# Mutations in an antibody Fv designed against a DUF2325 protein

The target is a DUF2325 domain-containing protein from Bacillota: MSVVIIGGHERMERIYKDTGKKHGCKVKVFTKMQGNLMKRIGNPDYIVTFTDVVSHKLLDMTMKISRKKNIPNLRCHNSSLQALENALMEVKSNAKVNSLKKNQI

The starting Fv, with its heavy (H:) and light (L:) chains each numbered sequentially, is: VH: EVQLVESGGGLVQPGGSLRLSCAASGYTFSDYKMNWVRQAPGKGLEWVGMIKPKDDETRYNQKFKDRFTISVDKSKNTLYLQMNSLRAEDTAVYYCARNKDDDPQDHFAYWGQGTLVTVSS VL: DIQMTQSPSSLSASVGDRVTITCRASKTVDVLLAWYQQKPGKAPKLLIYSASNLQSGVPSRFSGSGSGTDFTLTISSLQPEDFATYYCQQLWSDPLTFGQGTKVEIK

Modelled complex:
Amino acid sequence: MSVVIIGGHERMERIYKDTGKKHGCKVKVFTKMQGNLMKRIGNPDYIVTFTDVVSHKLLDMTMKISRKKNIPNLRCHNSSLQALENALMEVKSNAKVNSLKKNQI
Amino acid sequence: EVQLVESGGGLVQPGGSLRLSCAASGYTFSDYKMNWVRQAPGKGLEWVGMIKPKDDETRYNQKFKDRFTISVDKSKNTLYLQMNSLRAEDTAVYYCARNKDDDPQDHFAYWGQGTLVTVSS
Amino acid sequence: DIQMTQSPSSLSASVGDRVTITCRASKTVDVLLAWYQQKPGKAPKLLIYSASNLQSGVPSRFSGSGSGTDFTLTISSLQPEDFATYYCQQLWSDPLTFGQGTKVEIK
Repeated sequence: MSVVIIGGHERMERIYKDTGKKHGCKVKVFTKMQGNLMKRIGNPDYIVTFTDVVSHKLLDMTMKISRKKNIPNLRCHNSSLQALENALMEVKSNAKVNSLKKNQI
Repeated sequence: EVQLVESGGGLVQPGGSLRLSCAASGYTFSDYKMNWVRQAPGKGLEWVGMIKPKDDETRYNQKFKDRFTISVDKSKNTLYLQMNSLRAEDTAVYYCARNKDDDPQDHFAYWGQGTLVTVSS
Repeated sequence: DIQMTQSPSSLSASVGDRVTITCRASKTVDVLLAWYQQKPGKAPKLLIYSASNLQSGVPSRFSGSGSGTDFTLTISSLQPEDFATYYCQQLWSDPLTFGQGTKVEIK
């Protein structure tokens, strides 16, 4: 399962990635606006967006990409490590339910 | 083995200037952030600033901006601290320190022995 | 600037004692907190990174805990080589700031 994490603190990026790996996720992290963000995000199974620590430009671009590519986006008001762990459990649960619905036969 | 060796400390009068050096060895110099940290005699630790040798990006404790400049010479694997307009309160042991990893975390895993700067009239 | 306040400023303990040092941040630093040990005339040594992770080569009697604003360094059984000054450091925002230190002395 691939997850893109948007926002949060720059110095937390390694910790965010390691936490995703601990939960069995392949993770990319973008804490600040980067060139060619549409391509860099790719087509993950889910986006987790921290709205408490994120630039307006990064948030706006992420919402546009999520809508354009039809990628689910879980918005978290809290970018703490505990909030990320909770968000990843929710994302995994939601992705599992969505996959079962698509493959009902 | 990672080694950091500071030099250039000494006695200087108030208003004077001094350049400290930190010779680095045992690792790929451009891959890791480098920091200056100081400690006044009998006091705690104070972060001065850091540099990314790869692109010369610097960040400073605002207390020292305009007086102190951090730079590197990548061909010599050497970190510098240029200190200008020195004051008595700048008297301290100055350490260079390397970050633990090449990621954005700023834990200081490797330290030099320090060099003493004394600012006295 | 984020202020880091350590408690106690000093303590006396005997070999074998359990020692607890606390560090409080004036704002949340999440888990971006390090602990250092410094002996007289020596540079600081990294003990704990990211609040709870033991640095390579550091004895397992050292442990760190906490997140947000309240952090603890614990030495489970104090050894003669552990008499030193301990500093916490926040890594959440510039300027990177240290606690004032906690001196651990022989009783």

All structures and binding effects here are computed predictions, not measurements.

Step 1. The binder bearing H:p.Pro104Leu, L:p.Leu32Ser and L:p.Ser50Arg is predicted to stick to the target far worse than the starting design, which remains the running best. L:Leu32 in CDR-L1 originally packs against target His9, Arg11 and Met12, while H:Pro104 in CDR-H3 and L:Ser50 in CDR-L2 only graze the target. The variant cannot be placed reliably. Lost leucine packing and a new positive charge near an arginine-bearing helix are both plausible causes.

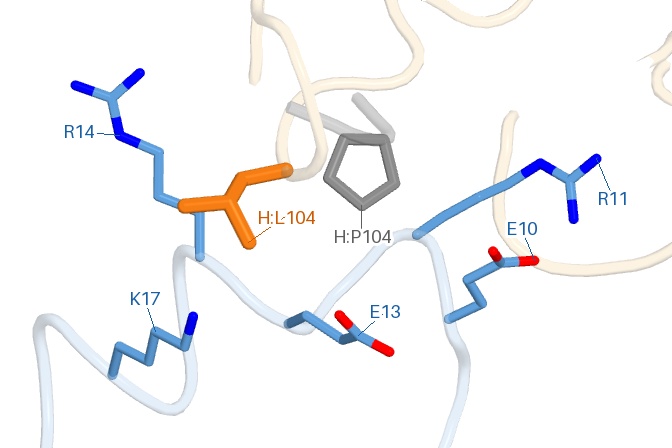
H:p.Pro104Leu near target Glu10, Arg11, Glu13 and Arg14, with the old side chain gray, the new one orange and target residues blue. Dashes in these pictures mark polar contacts in a single prediction; the text follows the consensus of the predictions, so the two can differ.

Step 2. Predicted binding under H:p.Pro104Phe and L:p.Asp94Glu is preserved, and neither mutation is kept. Phenylalanine stays as peripheral as proline, brushing target Glu10 and Glu13. In CDR-L3, L:Glu94 retains the salt bridge to target Arg11, although L:Leu91 loses its backbone hydrogen bond to that residue. Either acid appears able to reach the arginine.

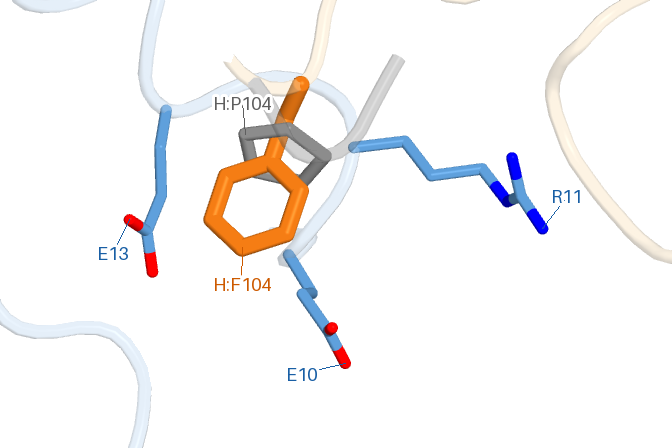
H:p.Pro104Phe beside target Glu10, Arg11 and Glu13.

Step 3. After H:p.Asp102Asn, L:p.Leu32Tyr and L:p.Ser93Arg, modeled binding deteriorates sharply, and the set is dropped. With no dependable pose, only the old contacts offer clues. The mutations remove an acid paired with target Arg14, put a bulky ring where leucine packs, and add a positive charge near target Arg11. Any of these could contribute.

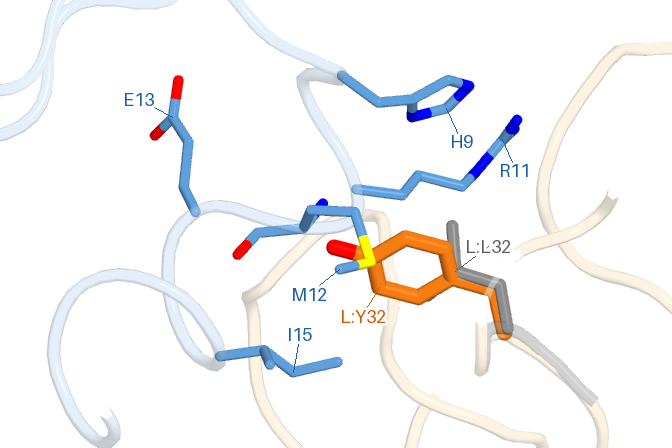
L:p.Leu32Tyr laid onto the earlier design's pose, with target His9, Arg11, Met12 and Ile15.

Step 4. The binder bearing L:p.Leu91Pro is predicted to hold the target better than the running best, and takes its place. The backbone hydrogen bond from this CDR-L3 position to target Arg11 persists, and neighboring L:Trp92 gains packing against target Met12. Proline restricts backbone rotation, so it may favor a loop shape that presents the tryptophan well.

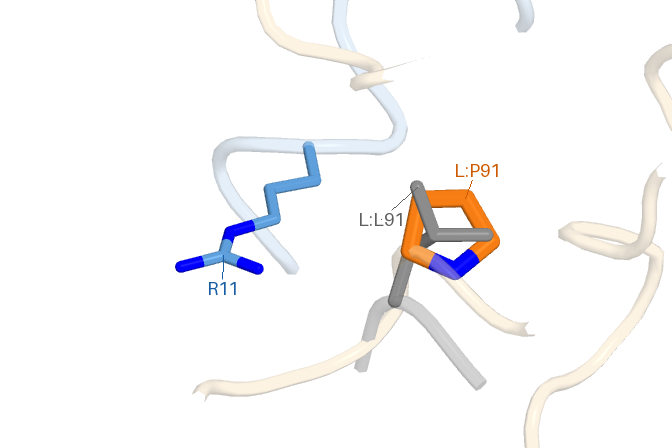
L:p.Leu91Pro beside target Arg11.

Step 5. Computed binding under L:p.Trp92Lys is severely impaired, so tryptophan stays. L:Trp92 lies against target His9 and Met12 and makes a backbone hydrogen bond to His9, whereas the lysine variant has no trustworthy placement. Lysine offers the same backbone groups, which points to the loss of the broad indole surface, the added positive charge, or both.

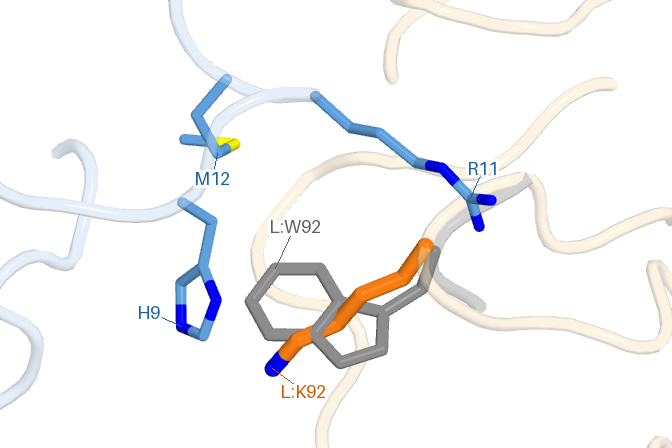
L:p.Trp92Lys with target His9, Arg11 and Met12.

Step 6. After H:p.Asp103Lys, L:p.Asp30His and L:p.Trp92Tyr, predicted binding deteriorates greatly, and the running best stands. The variant's contacts are uncertain. Beforehand, H:Asp103 rests on target Arg14, where lysine could be repelled, and L:Asp30 packs against target Met12 and Ser80 while hydrogen bonding to the Leu81 backbone. With those changing too, whether tyrosine alone could replace L:Trp92 is unresolved.

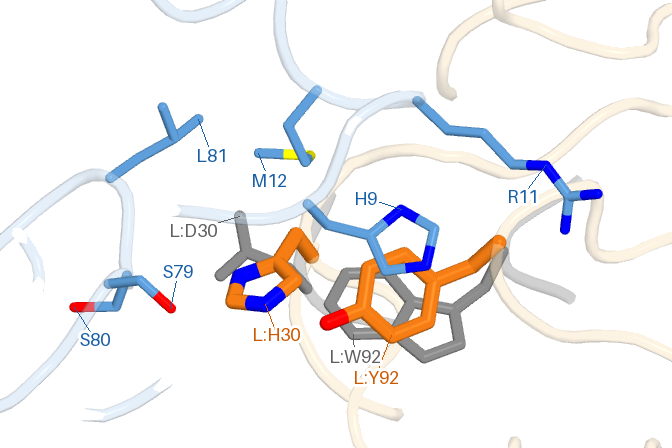
L:p.Trp92Tyr and L:p.Asp30His with target His9, Met12, Ser80 and Leu81.

Step 7. The binder bearing H:p.Asp102Tyr, H:p.Asp103Glu and H:p.Asp106Asn is expected to stick about as well as the running best, and is not adopted. H:Tyr102 gives up the salt bridge to target Arg14, and H:Glu103 only skims that arginine where aspartate packs against it. H:Asn106, like its predecessor, hardly reaches target Arg11. These particular CDR-H3 aspartates therefore seem replaceable.

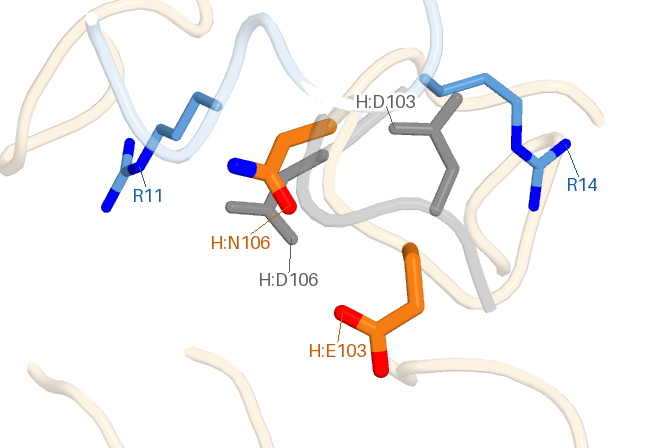
H:p.Asp103Glu and H:p.Asp106Asn near target Arg11 and Arg14.

Step 8. Predicted binding under H:p.Asp106Trp and L:p.Ser50Asn is improved, and both mutations are carried forward. Each turns a glancing contact into packing, H:Trp106 against target Arg11 and L:Asn50 against target Ile15. Aromatic rings can lie favorably along arginine, and asparagine reaches farther than serine. Fuller coverage of the helix may explain the gain, though this step cannot divide the credit.

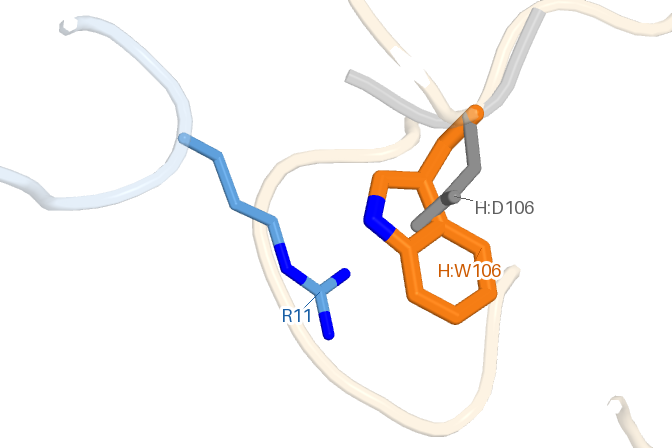
H:p.Asp106Trp beside target Arg11.

Step 9. After H:p.Trp106Asp and L:p.Leu96Thr, modeled binding deteriorates, and the pair is discarded. The restored H:Asp106 forms a salt bridge with target Arg11 in place of the tryptophan packing, while L:Thr96 in CDR-L3 loses leucine's faint contact with the same residue. The added charge pair evidently does not make up for what is removed.

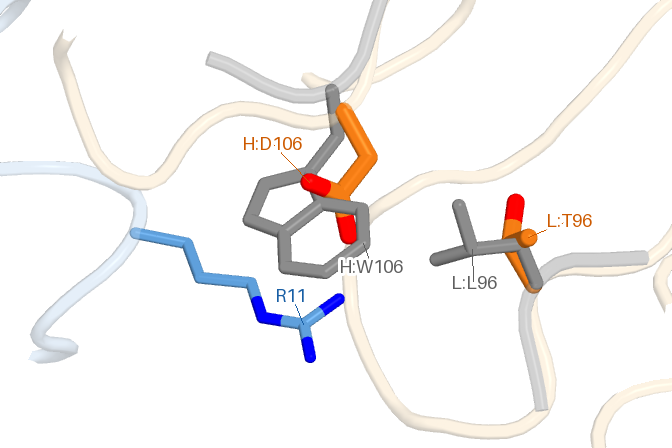
H:p.Trp106Asp and L:p.Leu96Thr around target Arg11.

Step 10. The binder bearing L:p.Leu32Asn and L:p.Asp94Ser is predicted to stick far worse than the running best, and is set aside. It yields no reliable complex. Polar asparagine replaces the leucine lying against target Arg11 and Met12, and serine cannot reproduce the salt bridge from L:Asp94 to Arg11. Either loss might account for the result.

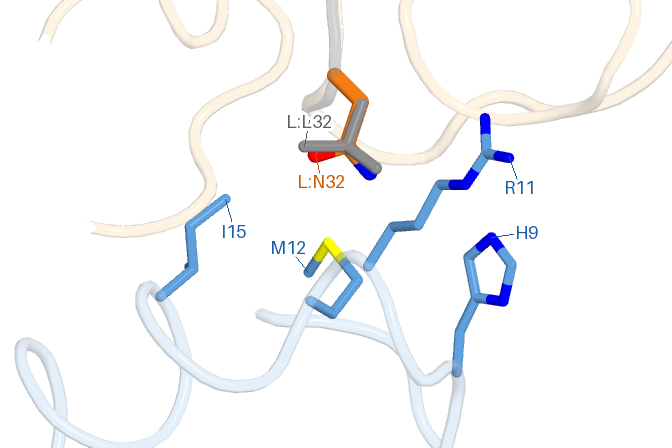
L:p.Leu32Asn laid onto the earlier design's pose, with target His9, Arg11, Met12 and Ile15.

Step 11. Computed binding under H:p.Trp106Asp and L:p.Pro91Gln is impaired, leaving the running best unchanged. H:Asp106 again trades packing on target Arg11 for a salt bridge, and H:Gln105 gains contact with target Ile15. L:Gln91 keeps the backbone hydrogen bond to Arg11, but L:Trp92 comes off target Met12, which supports the idea that proline positions its neighbor.

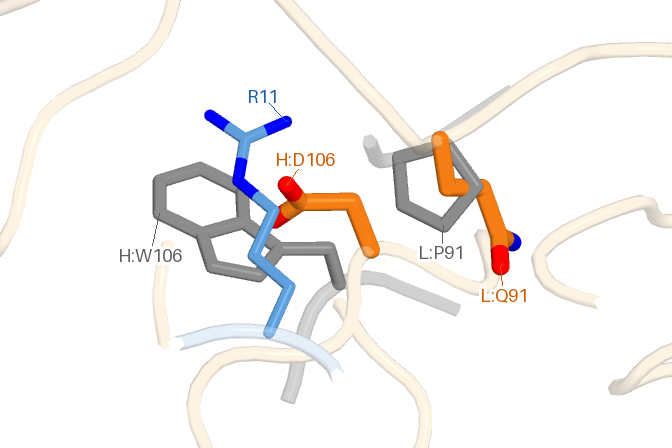
L:p.Pro91Gln and H:p.Trp106Asp around target Arg11.

Step 12. After H:p.Asp102Ser, H:p.Gln105Ile and H:p.Trp106Asp, predicted binding deteriorates, and none is retained. H:Ile105 packs against target Ile15 where glutamine has no stable contact. However, H:Ser102 loses a marginal contact with target Arg14, and H:Asp106 only brushes target Arg11. Tryptophan removal is shared with steps 9 and 11, making it the likeliest cause, although it is not isolated.

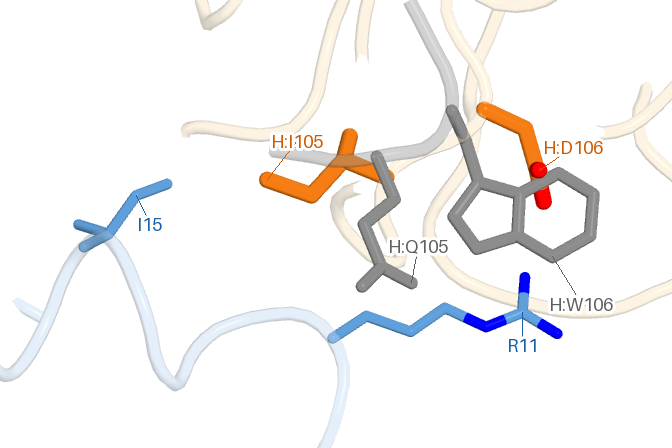
H:p.Gln105Ile and H:p.Trp106Asp with target Arg11 and Ile15.

Step 13. The binder bearing H:p.Asp103Ala, H:p.Gln105Ala and L:p.Leu96Thr is predicted to stick better, and becomes the running best. H:Ala103 still packs against target Arg14, so that contact needs no charge. H:Ala105 now grazes target Arg11, L:Thr96 loses leucine's light contact with it, and H:Trp106 stops packing against it. These contacts do not explain the gain, and they suggest that any benefit of tryptophan may extend beyond touching Arg11.

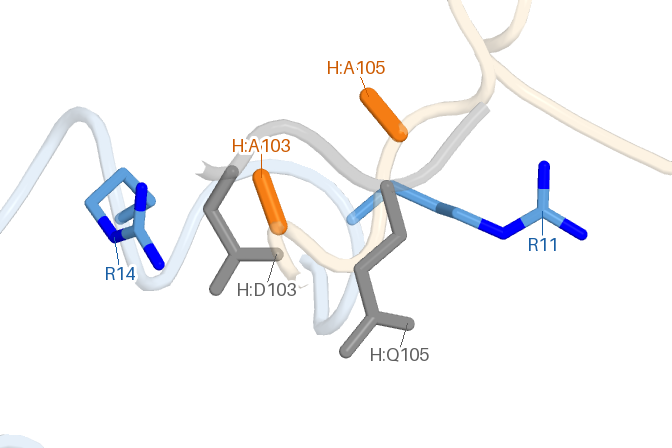
H:p.Asp103Ala and H:p.Gln105Ala near target Arg11 and Arg14.

Step 14. Modeled binding under H:p.Asp101Tyr is impaired, so aspartate stays. In the running best, this CDR-H3 residue forms a salt bridge with target Arg14. Tyrosine packs against the arginine instead, while the H:Asp102 salt bridge and H:Ala103 packing there also disappear. H:Trp106 regains its packing on target Arg11 without making up the difference. H:Asp101 may both pair with Arg14 and hold its neighbors around it.

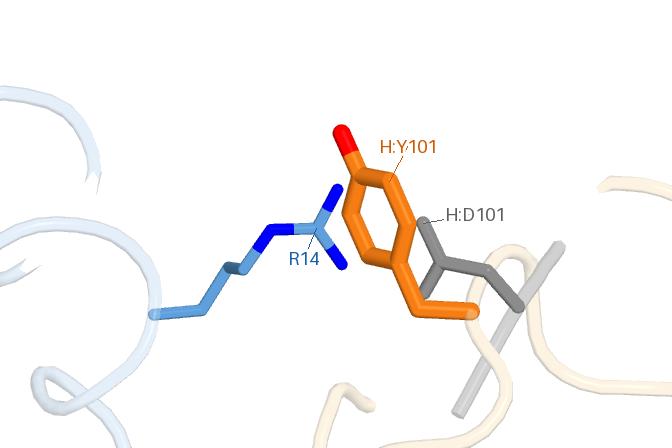
H:p.Asp101Tyr beside target Arg14.

Step 15. After L:p.Val31Asp, predicted binding deteriorates sharply, and valine is kept. L:Val31 in CDR-L1 sits on a nonpolar patch formed by target Met12, Ile15 and Leu81, of which aspartate retains only Leu81. Adjacent L:Asp30 also loses its packing on target Ser80 and its hydrogen bond to the Leu81 backbone. Burying a carboxylate on this patch is probably too costly.

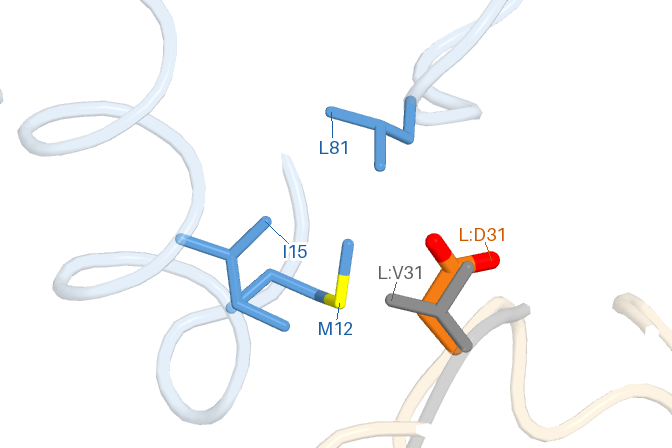
L:p.Val31Asp with target Met12, Ile15 and Leu81.

Step 16. The binder bearing H:p.Ala103Tyr, H:p.Ala105Gln and L:p.Leu32Gln is expected to hold the target far worse than the running best, and is dropped. No credible pose emerges. Glutamine puts a polar amide where L:Leu32 covers target Arg11, Met12 and Ile15, and tyrosine might crowd target Arg14. H:Gln105 is a weaker suspect, since earlier running bests accommodate it.

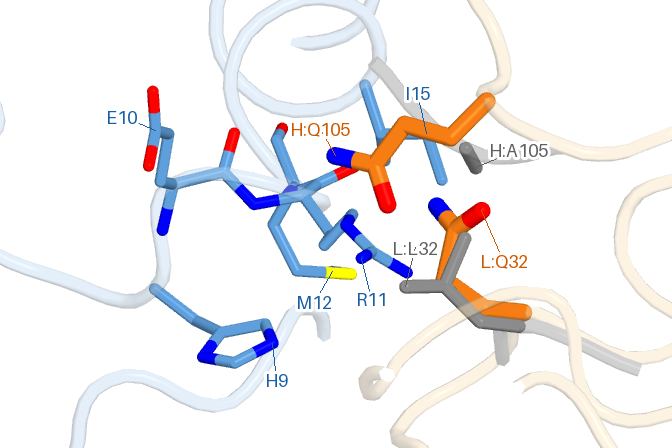
L:p.Leu32Gln and H:p.Ala105Gln laid onto the earlier design's pose, with target Arg11, Met12 and Ile15.

Step 17. Predicted binding under H:p.Ala103Pro, L:p.Leu32Gln and L:p.Pro91Leu is severely impaired, and the running best stands. The variant's placement is again uncertain. Proline could distort CDR-H3 where alanine meets target Arg14, and L:Leu91 reverses the favorable mutation of step 4. Every variant lacking L:Leu32 loses a reliable pose, which implicates that leucine, although each also carries other mutations.

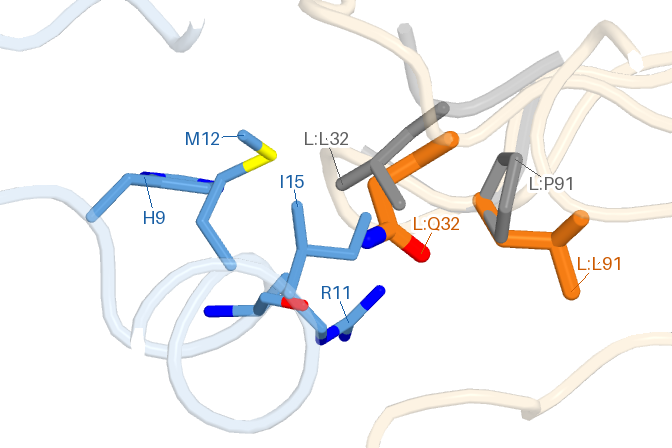
L:p.Leu32Gln and L:p.Pro91Leu laid onto the earlier design's pose, with target His9, Arg11, Met12 and Ile15.

The best design overall comes from step 13 and is predicted to bind far better than the start, with a confidently modeled interface. It carries H:p.Asp103Ala, H:p.Gln105Ala, H:p.Asp106Trp, L:p.Ser50Asn, L:p.Leu91Pro and L:p.Leu96Thr.

Its sequence is: VH: EVQLVESGGGLVQPGGSLRLSCAASGYTFSDYKMNWVRQAPGKGLEWVGMIKPKDDETRYNQKFKDRFTISVDKSKNTLYLQMNSLRAEDTAVYYCARNKDDAPAWHFAYWGQGTLVTVSS VL: DIQMTQSPSSLSASVGDRVTITCRASKTVDVLLAWYQQKPGKAPKLLIYNASNLQSGVPSRFSGSGSGTDFTLTISSLQPEDFATYYCQQPWSDPTTFGQGTKVEIK

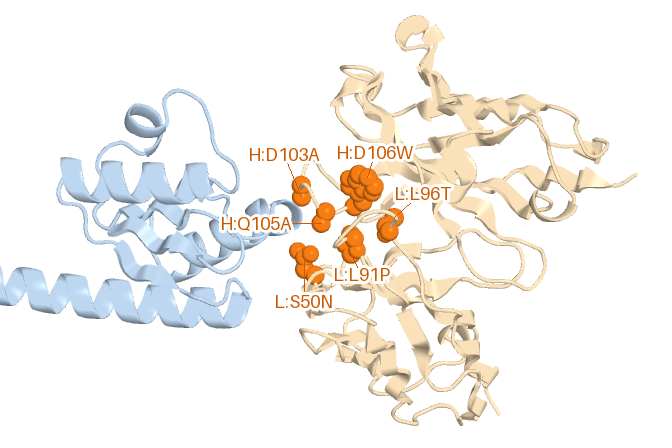
The whole final complex, with the target pale blue, the binder pale orange and side chains that differ from the start as orange spheres.

The predictions favor a binder that covers target His9, Met12, Ile15 and Leu81 with nonpolar light-chain residues: aliphatic L:Val31 and L:Leu32, and aromatic L:Trp92 with L:Pro91 beside it. Single mutations support the valine, tryptophan and proline, while the case for leucine rests on combinations. At the edges, L:Asp30 hydrogen bonds to the target backbone at Leu81 and L:Asn50 packs on Ile15, though neither is tested alone.

At the target's arginines, the predictions favor acids in specific places: H:Asp101 at Arg14, joined by the seemingly more replaceable H:Asp102, and L:Asp94 or L:Glu94 at Arg11. Elsewhere in CDR-H3, the favored combination has small H:Ala103 and H:Ala105 with bulky H:Trp106, even though aspartate at that last position can form a salt bridge. The changes to avoid are charged or polar replacements for L:Val31, L:Leu32 and L:Trp92, and loss of the H:Asp101 carboxylate. New lysines or arginines near this helix also deserve caution, since every variant introducing one is predicted to bind far worse, although charge is never the only possible cause.